Side-chain edits in a minibinder against a host attachment protein

A histidine on a helix of the target marked one end of the binding site, where aromatic and aliphatic side chains of a 68-residue minibinder gathered around it. The target was a host attachment protein from Gammaproteobacteria, possibly a single domain of it. All structures and outcomes described here were computed, and none rests on a laboratory measurement of affinity.

Target sequence: MNSAESLSQKSYWVVVADESRAIVYTRDTKRSSLSELFELENPVARQKTSSQISDRGGRSFDSHGQGRHTMTREKTDPKKHAAVAFAKEIAGKIAAAKHAGSCRDYSLVAAPRFLGVLRDALETAGHADALQTIDKDMVGQDTTAIETLLNKS

Starting binder: DDYAYYIFEFYLFIIFILYELVRRIVREYLRRGGDPERAYYFYYYMTDLLFELRLAIRRAYRRARRQQ

Predicted starting complex, target first:
């Protein structure tokens, strides 16, 4: 048994995430203890969006009905765009690890609204086959609580 | 065959590094008091670009494998 390669190539990943943060854990079996592999923070999610968008002043919804311009895409919902970007980053890391063999299979534990965004990004990346999906925000919880939740399912 | 696999893995590693670079740039810019709106757009557009690039590289890899 090659311990270093075994750890990197045979790990089950458990991705625990919300719109602001994701913590990726590994376990050797589907029921063993979780060990933290890495953590990602959404670098823009901590910003208060109302102050970023401004309470505004200048920008009402009407600007002029320029139907061909997609200005709404850039400014309509920055929280949604920030969440989509973060989900794509997470999905990319999972996809790379699956290709390299360091992620054997993965489970998702994510806040309800973010879970959908994350699954969409994973599906686009060609990896829609999570072992488990649990729609609870468990970011910041003790690994024992997360293990209990995973093992009940 | 093995050669194509290693080239694809190399590009995925580069993309991984670029994601980390984007995160570091955004974090440092904001830490220095930079405009949050610019940081948001930079993060969104760069992440989207890297995501699409990975999809394109994967398609090229799959095409190369089929020619074997």
């Amino acid at each position: 048994m090659n311990s270093a390669e075994s750890l990197s190539q045979k790990s089950y990943w458990v991705v625990v995430a919300d719109e602001s943060r994701a913590i990726v854990y590994t376990r050797d079996t589907k029921r063993s203890s979780l060990s933290e592999l890495f953590e990602l923070e959404n670098p823009v999610a901590r910003q208060k969006t109302s102050s970023q968008i401004s309470d505004r002043g200048g920008r009402s919804f009407d600007s002029h009905g320029q139907g061909r311009h997609t200005m709404t895409r850039e400014k309509t919902d920055p929280k949604k765009h920030a969440a989509v970007a973060f989900a794509k980053e997470i999905a990319g890391k999972i996809a790379a690890a699956k290709h390299a063999g360091s992620c054997r299979d993965y489970s998702l534990v994510a806040a309800p609204r973010f879970l959908g965004v994350l699954r969409d990004a994973l599906e686009t990346a060609g990896h829609a086959d999570a072992l488990q999906t649990i729609d609870k925000d468990m970011v910041g919880q003790d690994t024992t609580a997360i293990e209990t939740l995973l093992n009940k399912s | 065959d093995d050669y194509a696999y290693y080239i694809f893995e190399f590009y995925l590693f580069i993309i991984f590094i670029l994601y980390e670079l984007v995160r570091r740039i955004v974090r440092e810019y904001l830490r220095r008091g930079g405009d949050p709106e610019r940081a948001y757009y930079f993060y969104y557009y760069m992440t989207d670009l890297l995501f699409e690039l990975r999809l394109a590289i994967r398609r090229a890899y799959r095409r190369a494998r089929r020619q074997q």

The binder's first helix ran from that histidine, His99, past target Lys93 and Glu89 to the loop at Pro43. Its second helix returned across target Ala85 and Lys88 to Thr124. Each candidate was made from the best design so far.

1. Y43R+Y45W ranked far worse than the starting design. Binder Tyr43 had rested against target Pro43, Val44, Ala85 and Phe86 and hydrogen-bonded to Glu89, whereas binder Tyr45 had no consistent contact. The candidate could not be placed reliably. A charge may have suited this largely nonpolar patch poorly, although the edits were not tested separately.

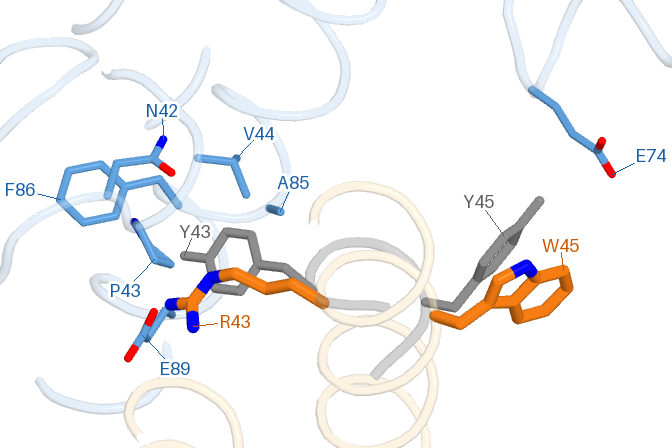
Y43R+Y45W is overlaid on the earlier pose near target Pro43, Val44 and Glu89, with old side chains gray, new ones orange and target residues blue. Here and below, any dashes link polar atoms that lie close in one sampled model; a bond that most other predictions lack is treated as absent in the text.

2. F16N was predicted to boost binding and was carried forward. Binder Phe16 had lain against target Lys93, which the asparagine only grazed. Reduced contact does not itself explain the gain, but a large hydrophobic ring may have been unnecessary beside this charged residue.

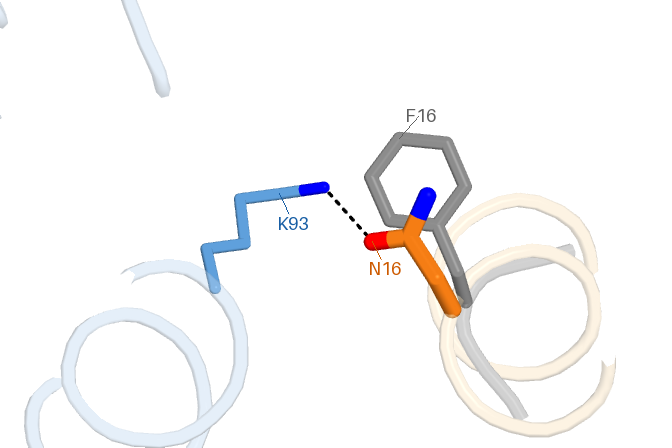
F16N is shown beside target Lys93.

3. N16M+Y44T+D48E left predicted affinity about level and was not kept. Binder Met16 brushed target Lys93 and Ala96. Binder Thr44 retained the tyrosine's contact with target His81 and added Ala82 and Ala85, while binder Glu48 preserved the salt bridge to target Lys88. These positions seemed tolerant, though opposing effects could have cancelled.

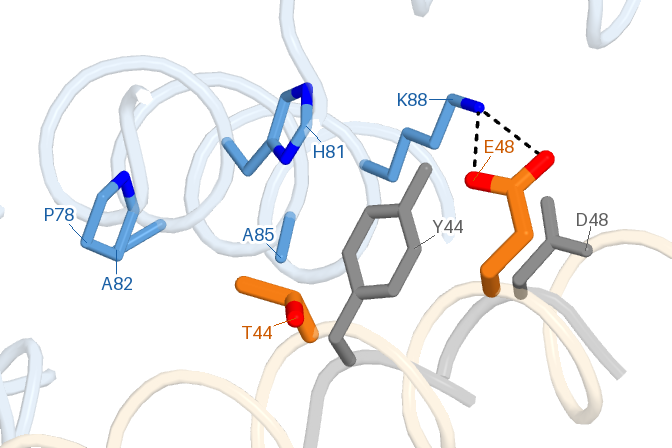
Y44T+D48E is shown with target His81, Ala82, Ala85 and Lys88.

4. With A39D+Y43K, predicted affinity fell sharply, and both edits were discarded. No dependable binding pose emerged. Binder Ala39 had only skimmed target Val44, so replacing the well-seated binder Tyr43 was the likelier cause. However, a new carboxylate near the target's valine could also have contributed.

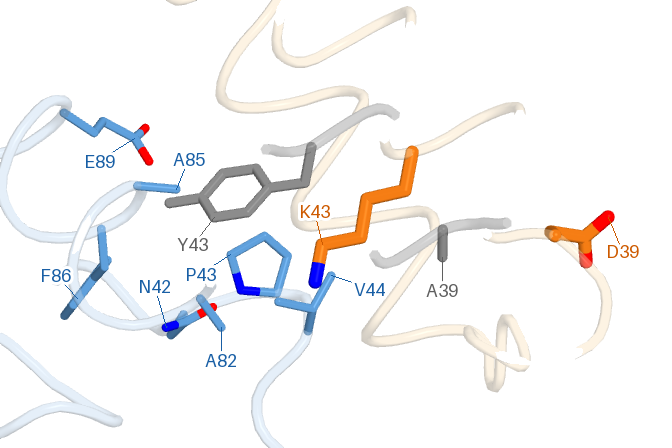
A39D+Y43K is overlaid on the earlier pose near target Pro43, Val44, Ala85 and Glu89.

5. E9M+L30R made the modelled interface deteriorate greatly and was dropped. Both positions had been marginal contacts. Binder Met9 now lay against target His99 and Ala100, and binder Arg30 hydrogen-bonded to the backbone of target Pro43. Yet the pose shifted and binder Tyr5 lost its packing against target His99, suggesting that local gains came at the expense of overall fit.

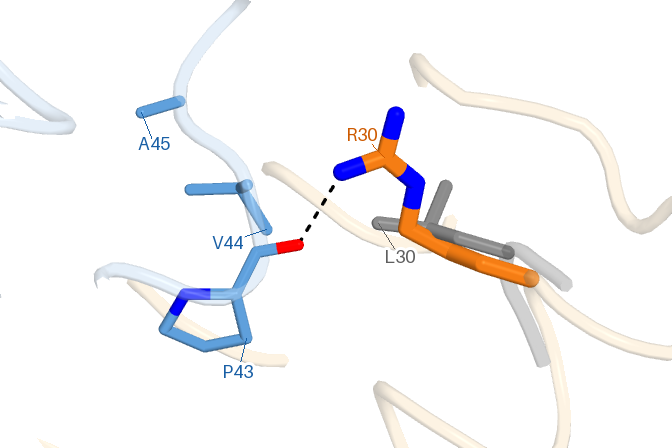
L30R is shown with target Pro43, Val44 and Ala45.

6. Y5H+P36R+R54L ranked better and became the best design so far. Binder Tyr5 had hydrogen-bonded to the backbone of target His99; its replacement stayed against that residue and bonded through both its own backbone and its side chain. Binder Arg36 came lightly into contact with target Val44 and Arg46, where proline had no steady partner. Binder Arg54 had contacted target Ala95 and bonded to the Ala125 backbone, but leucine merely grazed Gly92. Binder Arg58 took over bonding to that backbone, and binder Glu9 settled against target Ala100. The histidine pairing plausibly helped, although no edit was isolated.

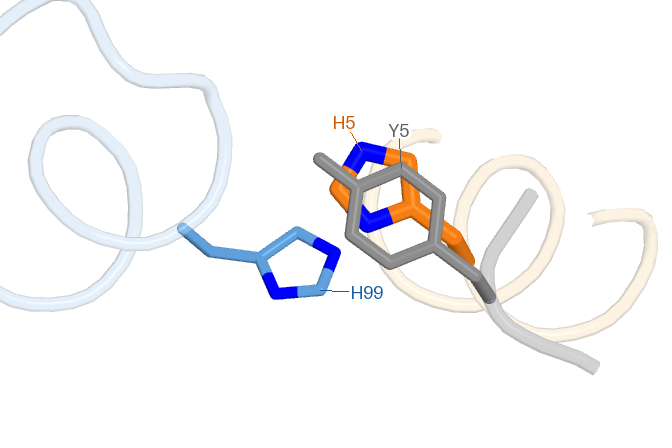
Y5H is shown beside target His99.

7. F51L was predicted to diminish binding severely and was rejected. Binder Phe51 had spanned target Lys88, Ala121, Thr124 and Ala125, of which leucine reached only Lys88. Binder His5 also lost its hydrogen bonds to target His99, and a new bond from binder Arg36 to the target Ala45 backbone did not compensate. This single edit suggested that a broad ring at position 51 helped seat the whole binder.

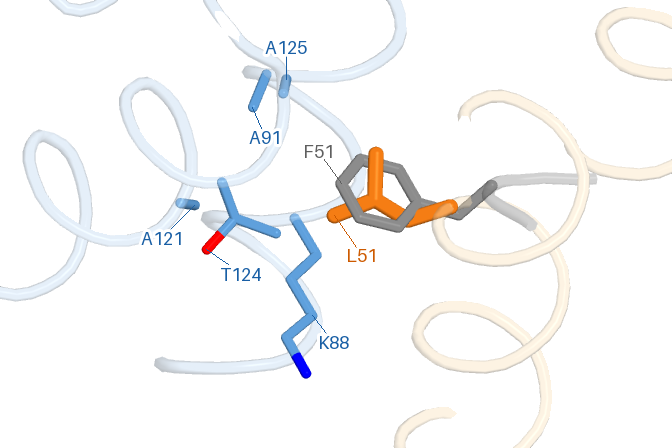
F51L is shown with target Lys88, Ala121, Thr124 and Ala125.

8. With F8Y+R27I, predicted affinity rose, and both edits were retained. Binder Tyr8 lay against target His99 as phenylalanine had. Binder Ile27 fitted against target Pro43, whereas arginine had only brushed Glu41 and Pro43. A branched hydrocarbon suits a proline ring, but the added tyrosine hydroxyl may also have mattered.

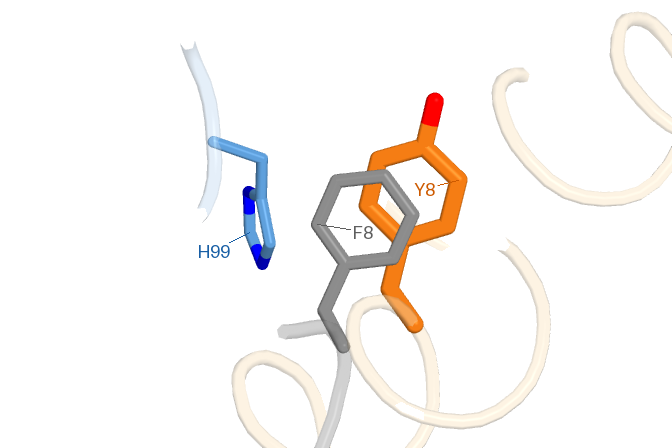
F8Y is shown beside target His99.

9. H5D ranked worse, so the histidine stayed. Binder Asp5 kept the backbone hydrogen bond and packing with target His99 but lost the side-chain bond. Farther away, binder Tyr44 lost contact with target Val84. The shorter carboxylate probably could not reproduce the bonding geometry of the imidazole ring.

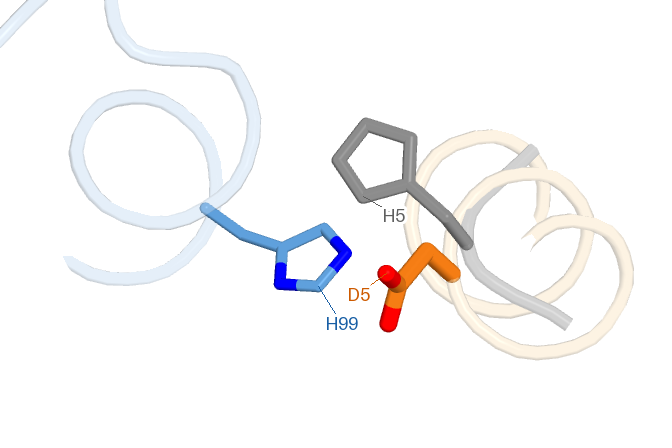
H5D is shown beside target His99.

10. With Y43N+F51E, predicted affinity decreased steeply, and neither edit was kept. Binder Asn43 scarcely reached target Val44 and Ala85 and lacked the tyrosine's bond to Glu89. Binder Glu51 formed a salt bridge with target Lys88 and still met Thr124, but gave up Ala121 and Ala125. The new charge pair apparently could not replace the packing of the aromatic rings.

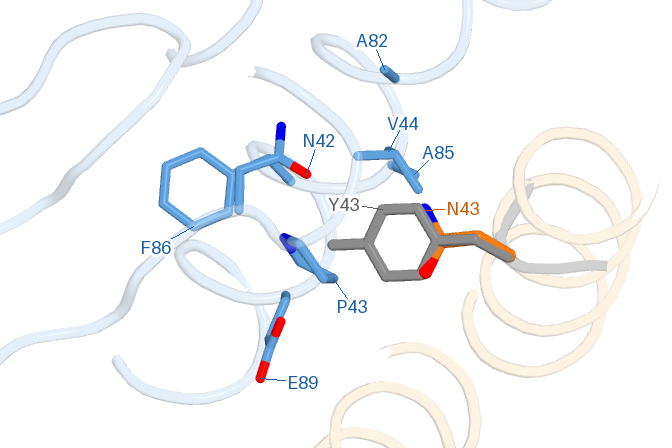
Y43N is shown with target Pro43, Val44, Ala85 and Glu89.

11. Y8L+E37V+Y61A was predicted to diminish binding and was set aside. Binder Leu8 still contacted target His99, and binder position 37 had no steady partner in either form. Shortening binder Tyr61 removed its contact with target His99, a plausible cause of the decline. Binder Arg23 and Arg58 also lost packing against target Pro43 and Ala125, respectively, although the backbone of binder Glu9 gained a bond to the target histidine.

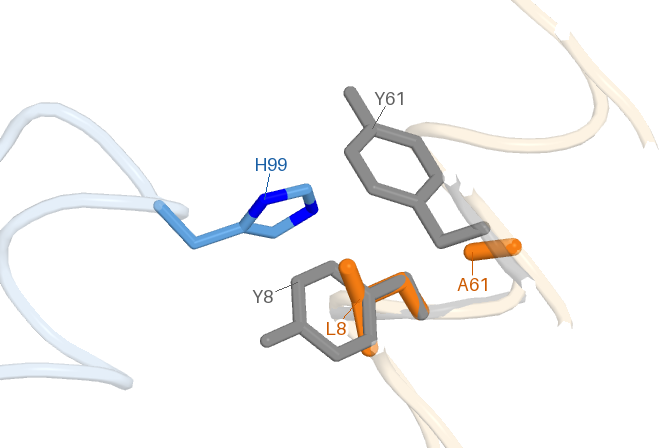
Y8L+Y61A is shown around target His99.

12. With Y19M+F51W, the modelled interface improved, and both edits went forward. Binder Trp51 kept the phenylalanine's contacts and extended to target Ala91. Binder Met19 replaced tyrosine against target Glu89, binder Arg23 gained packing there, and binder Glu20 no longer sat close to that like charge. Fuller coverage of the alanine-rich patch, reduced repulsion or both could explain the gain.

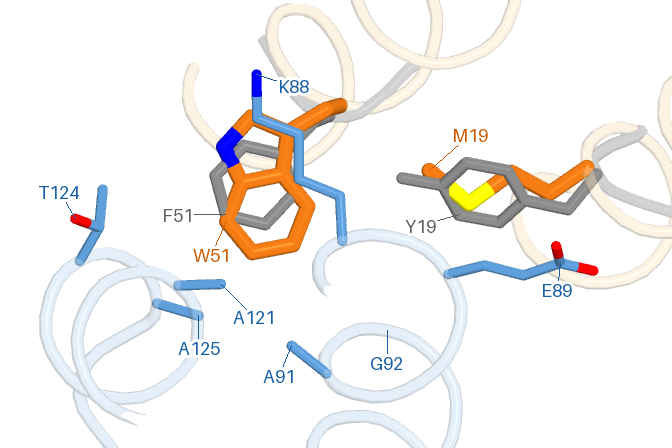
Y19M+F51W is shown with target Lys88, Glu89, Ala91, Ala121 and Ala125.

13. E9S+I27R ranked about the same as the best design so far and was not adopted. Binder Ser9 loosened the glutamate's contacts with target His99 and Ala100. Binder Arg27 exchanged packing against target Pro43 for a salt bridge to Glu41, and binder Leu30 met target Val44. Gains and losses may have balanced.

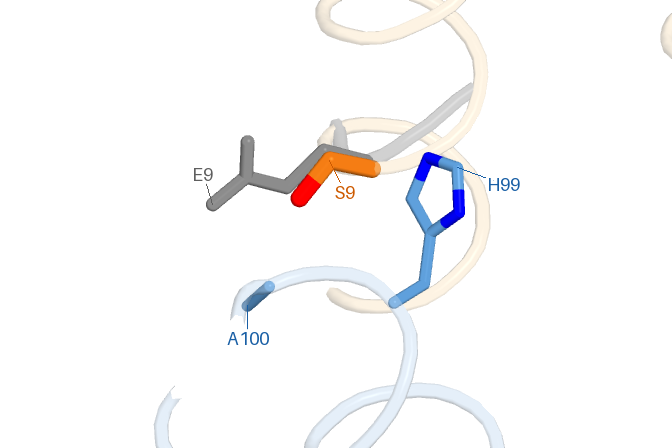
E9S is shown with target His99 and Ala100.

14. Y40F left predicted affinity essentially unchanged, and the tyrosine remained. Binder Phe40 lost the hydrogen bond to the backbone of target Val44 but still lay against Val44 and Pro78 and added Ala82. The hydroxyl therefore appeared dispensable when the ring was preserved.

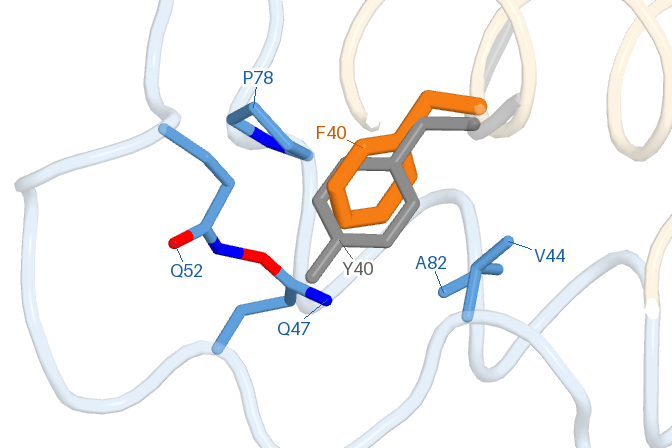
Y40F is shown near target Val44, Pro78 and Ala82, with the old binder overlaid on the new pose.

15. E9D+L55I made no appreciable difference to the ranking and was not retained. Binder Asp9 kept target His99 but lost Ala100, while binder Ile55 kept target Thr124 but lost Ala125. Both edits preserved side-chain chemistry, and the forfeited contacts seemed to matter little.

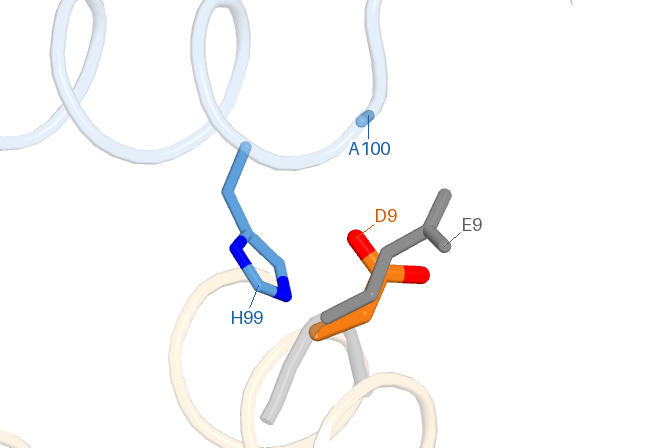
E9D is shown with target His99 and Ala100.

16. L30Y+L55A+R58W ranked far worse and was discarded. Binder Tyr30 made firmer contact with target Val44 than leucine had, but binder Ala55 hardly reached target Thr124 and lost Ala125. Binder Trp58 lay against target Gly126, giving up the arginine's packing and backbone bond at Ala125. Elsewhere, binder Asn16 lost packing against target Lys93, while binder Arg23 gained a bond to the target Glu41 backbone. Disruption around target Ala125 was a likely cause, though the edits were not separated.

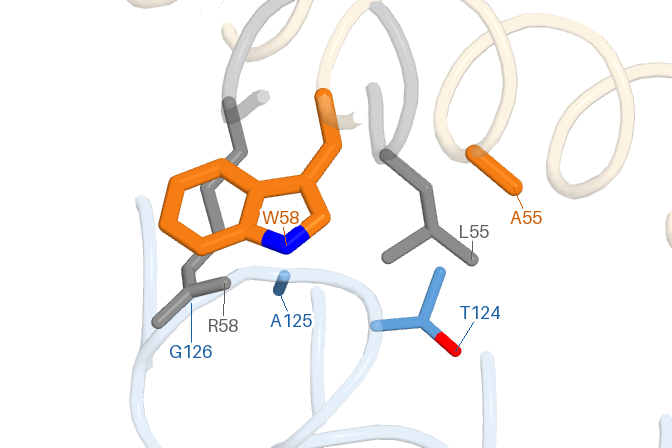
L55A+R58W is shown with target Thr124, Ala125 and Gly126.

17. With E9S+Y40F, predicted affinity held roughly steady, and neither edit was taken up. Binder Ser9 again only brushed target His99 and Ala100. Binder Phe40 lost the backbone bond but stayed against target Val44 and Pro78, adding His81 and Ala82. This agreed with the earlier tolerance of both edits.

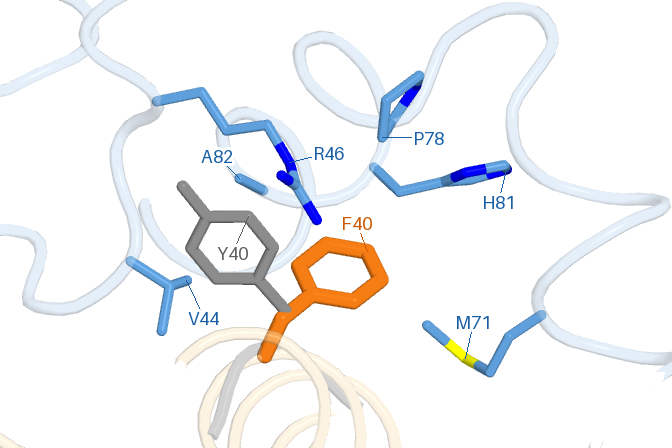
Y40F is shown near target Val44, Pro78, His81 and Ala82, with the old binder overlaid on the new pose.

Candidate 12 was the best design overall. It carried Y5H+F8Y+F16N+Y19M+R27I+P36R+F51W+R54L, ranked far better than the start and had a confidently predicted interface.

Final binder: DDYAHYIYEFYLFIINILMELVRRIVIEYLRRGGDRERAYYFYYYMTDLLWELLLAIRRAYRRARRQQ

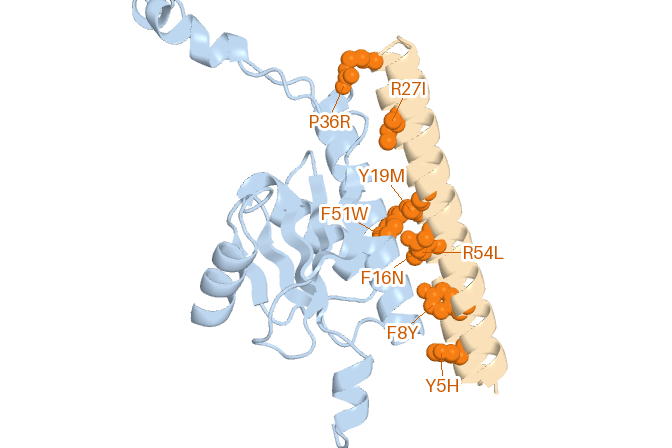
The final complex is shown with the target pale blue, the binder pale orange and side chains that differ from the start as orange spheres.

The predictions favored aromatic anchors on the binder's second helix. Binder Tyr43 covered target Pro43, Val44 and Ala85 while bonding to Glu89, and phenylalanine or tryptophan at binder position 51 covered the patch between target Lys88 and Ala125. Around target His99, they favored a hydrogen-bonding histidine at binder position 5, with rings at positions 8 and 61. Binder Leu55 and Arg58 supported the contact at target Ala125, and asparagine was preferred to phenylalanine at binder position 16. Salt bridges joined binder Glu20, Arg23 and Asp48 to target Lys93, Glu89 and Lys88, respectively, although no edit removed those charges.

Binder position 9 tolerated small polar residues, and position 40 accepted phenylalanine. The predictions disfavored leucine at binder position 51 and aspartate at position 5. They also disfavored combinations that put a charged or small polar residue at position 43, removed the rings around the target histidine, stripped the contacts at positions 55 and 58, or gained peripheral contacts while shifting the pose.